Researcher: How does an antibody grip a site where greasy methionines lie among charged side chains and exposed backbone? Burying the first is favorable, but burying the others without partners has a cost. The target is a copper-binding protein from an unclassified Limnohabitans.

Its sequence is: MVKFLKPMLSVLVLCGGLSCGMTGMAQTAPQTPQTRSSAAAFTEAEVKKVDLSTGKVTLRHGEIKSLDMPPMTMVFTVKDKSLLQGVVAGDQVRFVVVSENGKLVITELVK

The starting Fv is: VH: QVQLQQSGADLVRPGASVKLSCTASGFDIKDYWLHWVKQRPEQGLEWIGRINQWKRNTKYAPKFQDKATLTADTSSNTAYLQLSSLTSEDTAVYYCGRFYDESSWGQGTTLTVSS VL: DIVMTQSQKLMSTSVGDRVSITCKASQIVSVFLAWYQQKPGQSPKPLIYLASNRNTGVPDRFTGSGSGTDFTLTINNVQSDDLADYFCLQMHKAPYTFGAGTKLELK

Modeller: The structures and the effects of mutations are all computed, not measured. Numbering runs sequentially along each chain. The heavy chain meets target K48, R60 and P71 through V75, while the light chain reaches target D68, M69, M74 and G102.

Researcher: What comes of heavy Y32->S with light S30->P and S52->D?

Modeller: A predicted loss. The binding orientation changes. Heavy position 32 no longer rests against target T73, and light position 52 gives up its hydrogen bond to the backbone of target G102. The proline settles against G102, which apparently does not compensate.

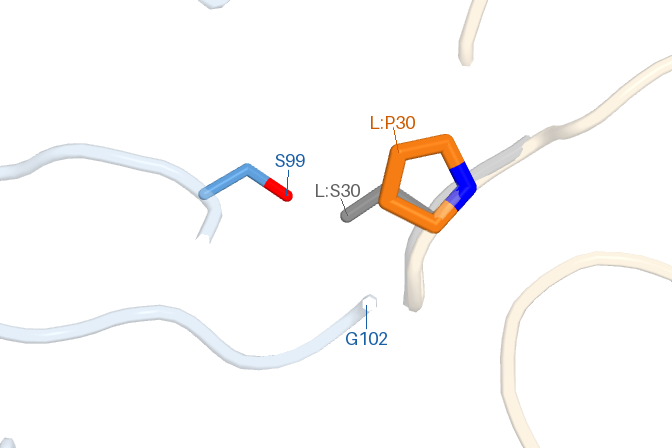
Light S30->P near target S99 and G102, with the old binder laid onto the new pose (old side chain gray, new orange, target blue). Throughout, dashed lines are the polar contacts of just the one model drawn; some don't hold up in repeat predictions, and the text doesn't count them.

Researcher: And heavy E102->F with light F32->Y and A94->L?

Modeller: Predicted binding is much weaker. The contacts don't explain it: the phenylalanine reaches target V75, the tyrosine adds hydrogen bonds to the target backbone from L67 to M69, and light position 94 stays out of contact.

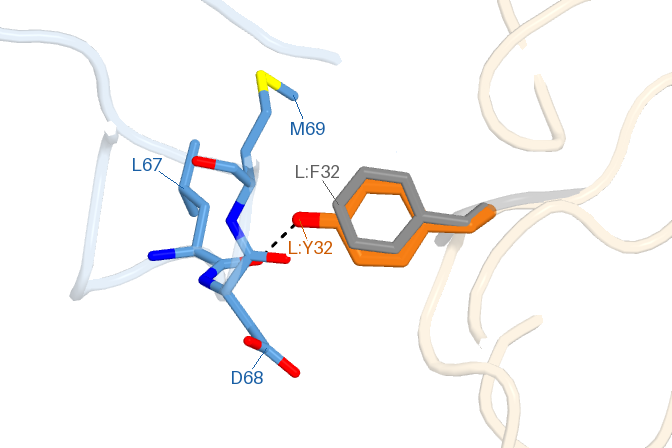
Light F32->Y beside target L67, D68 and M69.

Researcher: What about heavy D31->N and Y100->G with light S30->Q?

Modeller: A large predicted loss, with no reliable placement of the antibody. In the parent, the best design so far, heavy D31 forms salt bridges with target K48 and R60, and heavy Y100 covers target M72 and M74. Asparagine lacks the charge and glycine the ring, so either could be responsible.

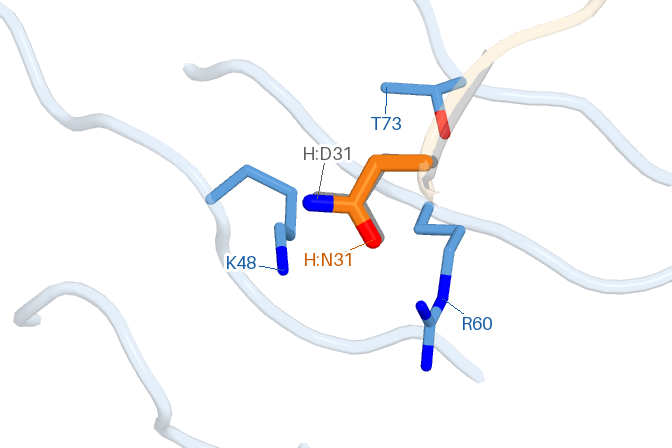
Heavy D31->N near target K48, R60 and T73, with the variant laid onto the parent's pose.

Researcher: Suppose light F32->Y comes with heavy Q53->T and N57->G.

Modeller: That is predicted to be harmless, though no better. Neither heavy position holds the target before or after. The tyrosine again bonds to the target backbone from L67 to M69, perhaps only repaying the cost of taking its hydroxyl out of water.

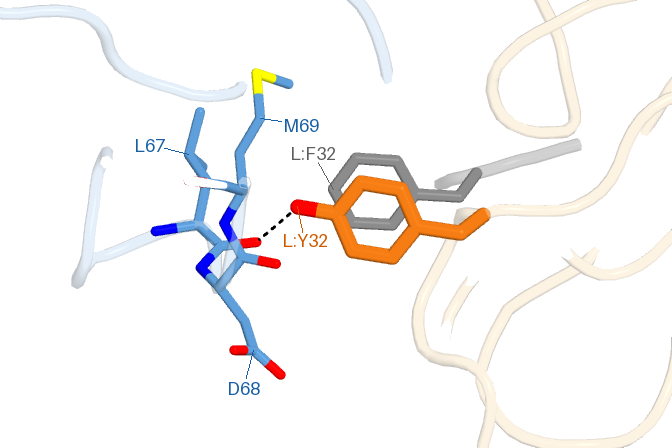
Light F32->Y with target L67, D68 and M69.

Researcher: And light F32->Y with light H92->K and heavy Q53->L?

Modeller: Predicted binding is about the same. Lysine turns the histidine's contact with target D68 into a salt bridge, and the tyrosine bonds to the backbone of target L67. However, light S52 loses its bond to target G102, so the changes may cancel. The leucine makes no lasting contact.

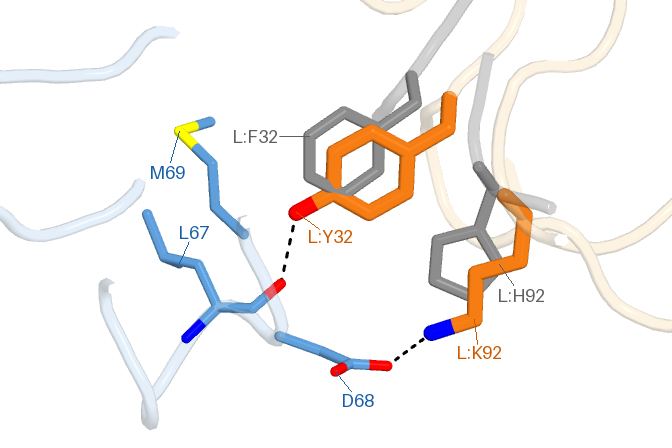
Light F32->Y and H92->K near target L67, D68 and M69.

Researcher: How do heavy D31->I, Y32->W and W54->M fare?

Modeller: They are expected to reduce affinity. The antibody sits differently, with the new tryptophan against target P71. Isoleucine cannot replace the salt bridges to target K48 and R60, and methionine keeps none of heavy W54's contacts with target R60, P71 and M72.

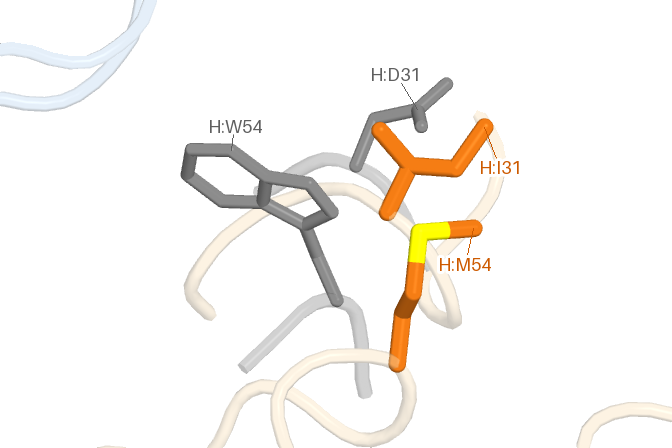
Heavy D31->I and W54->M, with the old binder laid onto the new pose and no target residue close enough to draw.

Researcher: What about heavy T58->I with light V31->I and H92->R?

Modeller: A predicted gain, and this becomes the parent. Arginine forms a salt bridge with target D68, light I31 grazes target L104, and heavy I58 stays clear. Arginine's broad, charged tip suits a carboxylate, but lysine also made that bridge in a round without a gain, so the credit is uncertain.

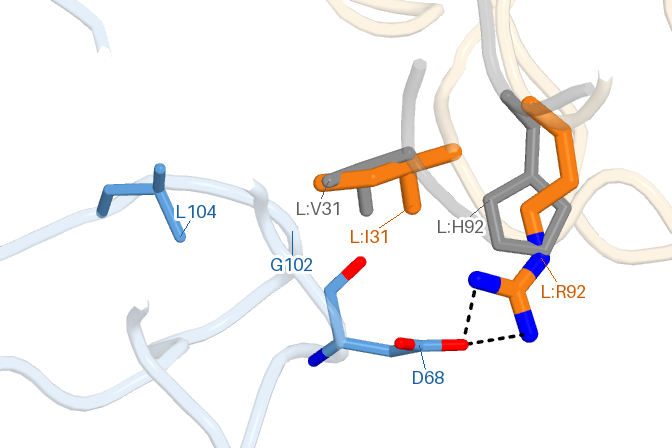
Light H92->R and V31->I near target D68, G102 and L104.

Researcher: From that parent, what do light F32->W, L50->P and S52->F do?

Modeller: They are predicted to diminish binding. Tryptophan keeps the contact with target M69 and bonds to the backbone of target L67, while proline still meets target M74. Position 52 loses its backbone hydrogen bond to target K103. The bulky phenylalanine or the rigid proline may unsettle that loop.

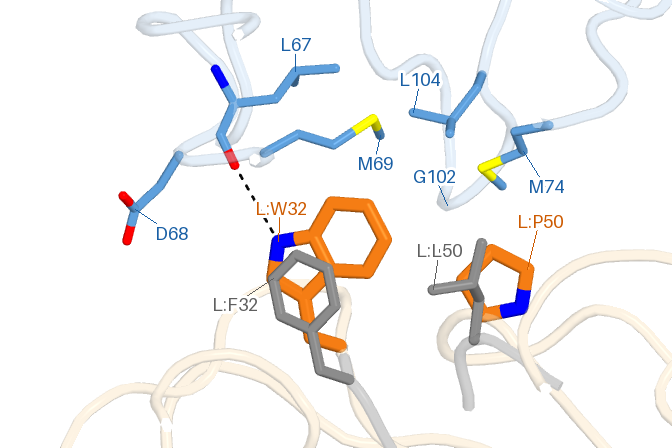
Light F32->W and L50->P among target L67, D68, M69, M74, G102 and L104.

Researcher: And light F32->W with light N53->E and heavy D31->Y?

Modeller: That is predicted to be very harmful, and no dependable complex emerges. Light N53 only skims target G102 and K103 in the parent, whereas heavy D31 pairs with target K48 and R60. Removing that charge is a plausible cause, though not isolated.

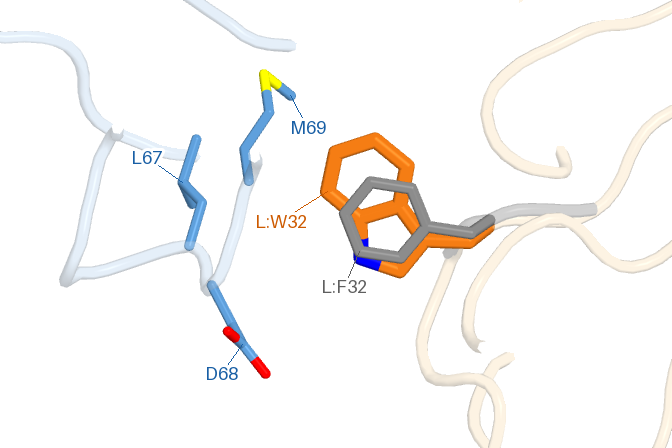
Light F32->W near target L67, D68 and M69, with the variant laid onto the parent's pose.

Researcher: What happens with heavy Q53->L and light M91->N and A94->L?

Modeller: Predicted binding is weaker, and the antibody shifts on the target. None of these positions makes a lasting contact before or after, so any explanation is indirect, perhaps altered support for the third light-chain loop.

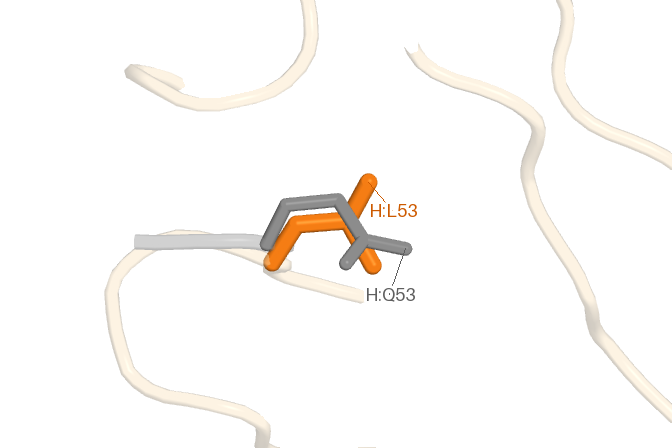
Heavy Q53->L, with no target residue close enough to draw.

Researcher: And light N53->W alone?

Modeller: No real change in predicted binding, so the parent stays. Where asparagine only brushed the target, tryptophan lies against K103 and L104 and bonds to the backbone of G102. This edge accepts a large ring without rewarding it.

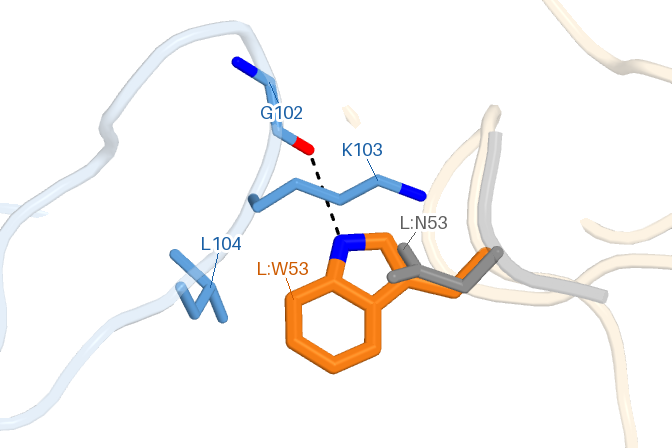
Light N53->W beside target G102, K103 and L104.

Researcher: What about heavy Y32->P with light F32->Y and S52->A?

Modeller: A large predicted loss, leaving the binding mode unresolved. Light Y32 was tolerated in earlier rounds, so suspicion falls on the others. Proline removes the ring that meets target T73 and constrains the loop beside heavy D31, while alanine removes a hydroxyl near target G102 and K103.

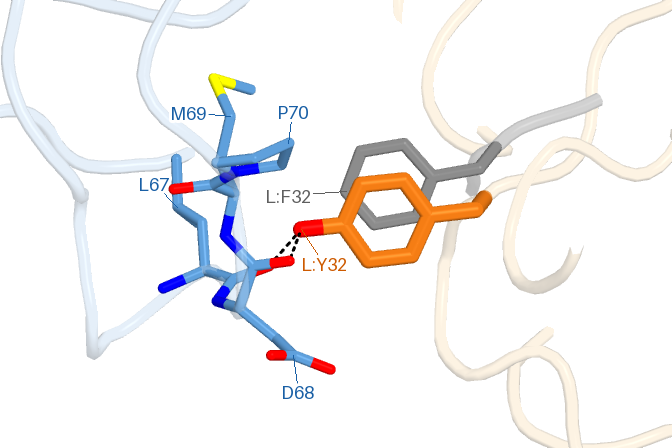
Light F32->Y near target L67, D68, M69 and P70.

Researcher: And heavy L34->I by itself?

Modeller: It is predicted to be helpful, and is carried into the parent. Neither residue holds the target, so contacts don't explain it. Branching closer to the backbone may steady the loop carrying heavy D31, Y32 and W33.

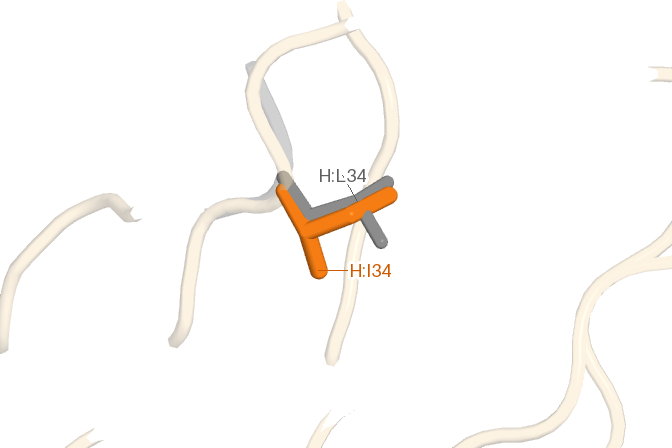
Heavy L34->I, with no target residue close enough to draw.

Researcher: How about heavy W54->N and D101->N with light L50->H?

Modeller: They are expected to reduce affinity sharply. Heavy N101 keeps the aspartate's contacts with target M74 and V75. But heavy N54 loses target P71 and hardly reaches R60, and light H50 loses target M69 and L104, suggesting that polar replacements cover these surfaces poorly. Heavy K55 also leaves P71 and nears the like-charged R60, while light S52 loses its bonds to the target backbone.

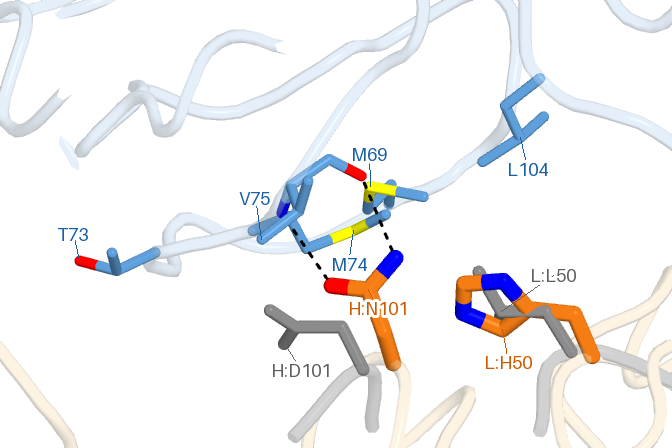
Heavy D101->N and light L50->H near target M69, T73, M74, V75 and L104.

Researcher: And heavy Y32->N and Y100->W with light S52->F?

Modeller: Predicted binding is far weaker, with no trustworthy arrangement of the complex. In the parent, these tyrosines meet target T73 and M72, and the serine bonds to target G102 and K103. Shrinking one side chain while enlarging the others may spoil a close fit.

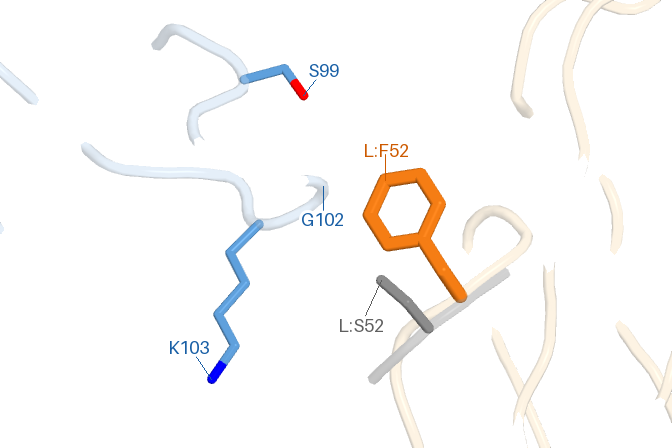
Light S52->F near target S99, G102 and K103.

Researcher: What of heavy D31->H and D101->N with light N53->Q?

Modeller: A large predicted loss, and the antibody finds no convincing position. Heavy N101 kept its contacts earlier, though in a losing round, and light position 53 tolerated tryptophan. That points tentatively to histidine, which cannot offer target K48 and R60 a negative charge.

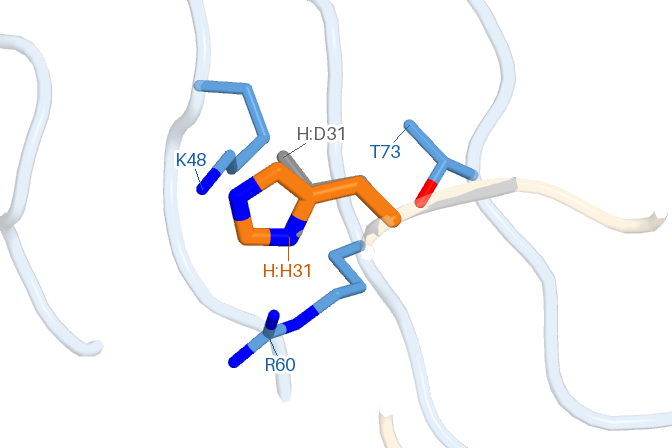
Heavy D31->H near target K48, R60 and T73, with the variant laid onto the parent's pose.

Researcher: And heavy K30->E, N52->L and E102->Q?

Modeller: These are predicted to boost binding, giving a new parent. The lysine sat near target K48, like charge against like, whereas glutamate lightly touches target R60. Leucine brushes target P71, glutamine makes no lasting contact, and heavy W54 gains target H61. Relieved repulsion is plausible, but no mutation is isolated.

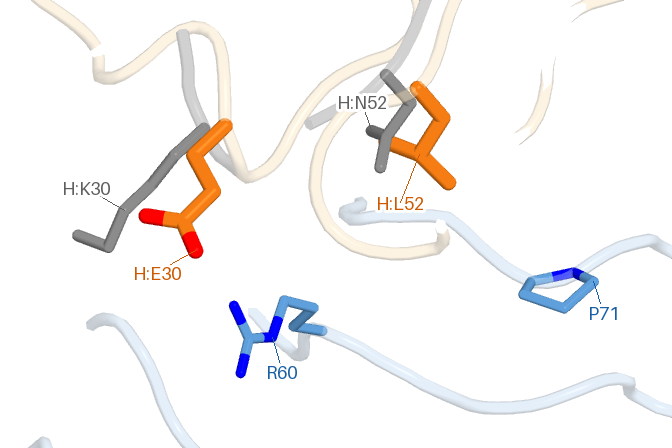
Heavy K30->E and N52->L near target R60 and P71.

Researcher: What about heavy W54->F and F99->L with light M91->N?

Modeller: They are predicted to be very harmful. The smaller ring keeps target R60 but loses H61 and P71. Heavy K55 also leaves P71 and heavy Y100 leaves target M74, although light F32 gains target D68. The other mutations lie out of contact but may contribute, since light M91->N accompanied an earlier loss too.

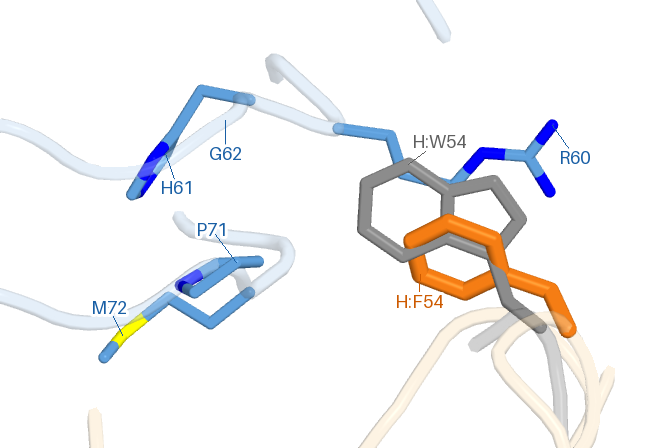
Heavy W54->F near target R60, H61, G62, P71 and M72.

Researcher: Which design comes out best overall?

Modeller: The one carrying heavy K30->E, L34->I, N52->L, T58->I and E102->Q with light V31->I and H92->R. Its predicted binding is much stronger than the starting design's, and its interface is modelled with confidence.

Its sequence is: VH: QVQLQQSGADLVRPGASVKLSCTASGFDIEDYWIHWVKQRPEQGLEWIGRILQWKRNIKYAPKFQDKATLTADTSSNTAYLQLSSLTSEDTAVYYCGRFYDQSSWGQGTTLTVSS VL: DIVMTQSQKLMSTSVGDRVSITCKASQIVSIFLAWYQQKPGQSPKPLIYLASNRNTGVPDRFTGSGSGTDFTLTINNVQSDDLADYFCLQMRKAPYTFGAGTKLELK

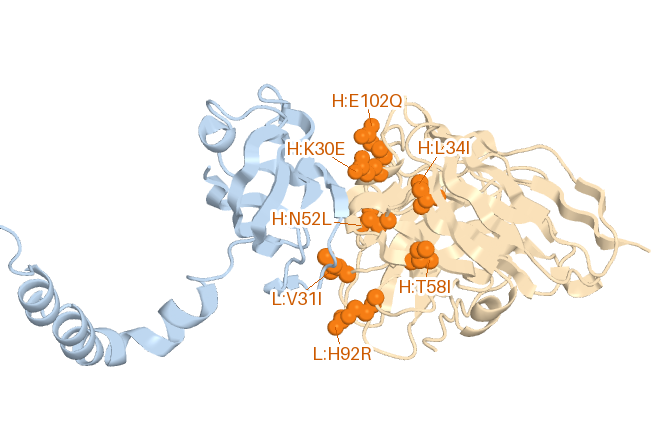
The whole final complex, with the target pale blue, the binder pale orange and side chains that differ from the start as orange spheres.

Researcher: So what does this target want from a binder?

Modeller: The predictions favor complementary charges around a nonpolar middle. Heavy D31 supplies an acid for target K48 and R60, and light R92 a base for target D68. Between them, heavy Y100 and light F32 and L50 cover target M69, M72 and M74. Heavy W54 spans target R60, H61 and P71 with its large ring, heavy K55 lies against P71, and heavy Y32 meets target T73. The exposed target backbone finds hydrogen-bond partners in heavy W33 at P71, heavy D101 at V75, and the small, polar light S52 at G102 and K103.

The predictions disfavor replacing heavy D31, Y32 or Y100, shrinking heavy W54, or changing light L50 or S52, and possibly a positive charge near target K48, although all that evidence comes from combined mutations. Extra contacts from light positions 32 and 53 bring no clear benefit. The only predicted gain traced to a single mutation is heavy L34->I, so the residues behind the contact loops deserve attention as well.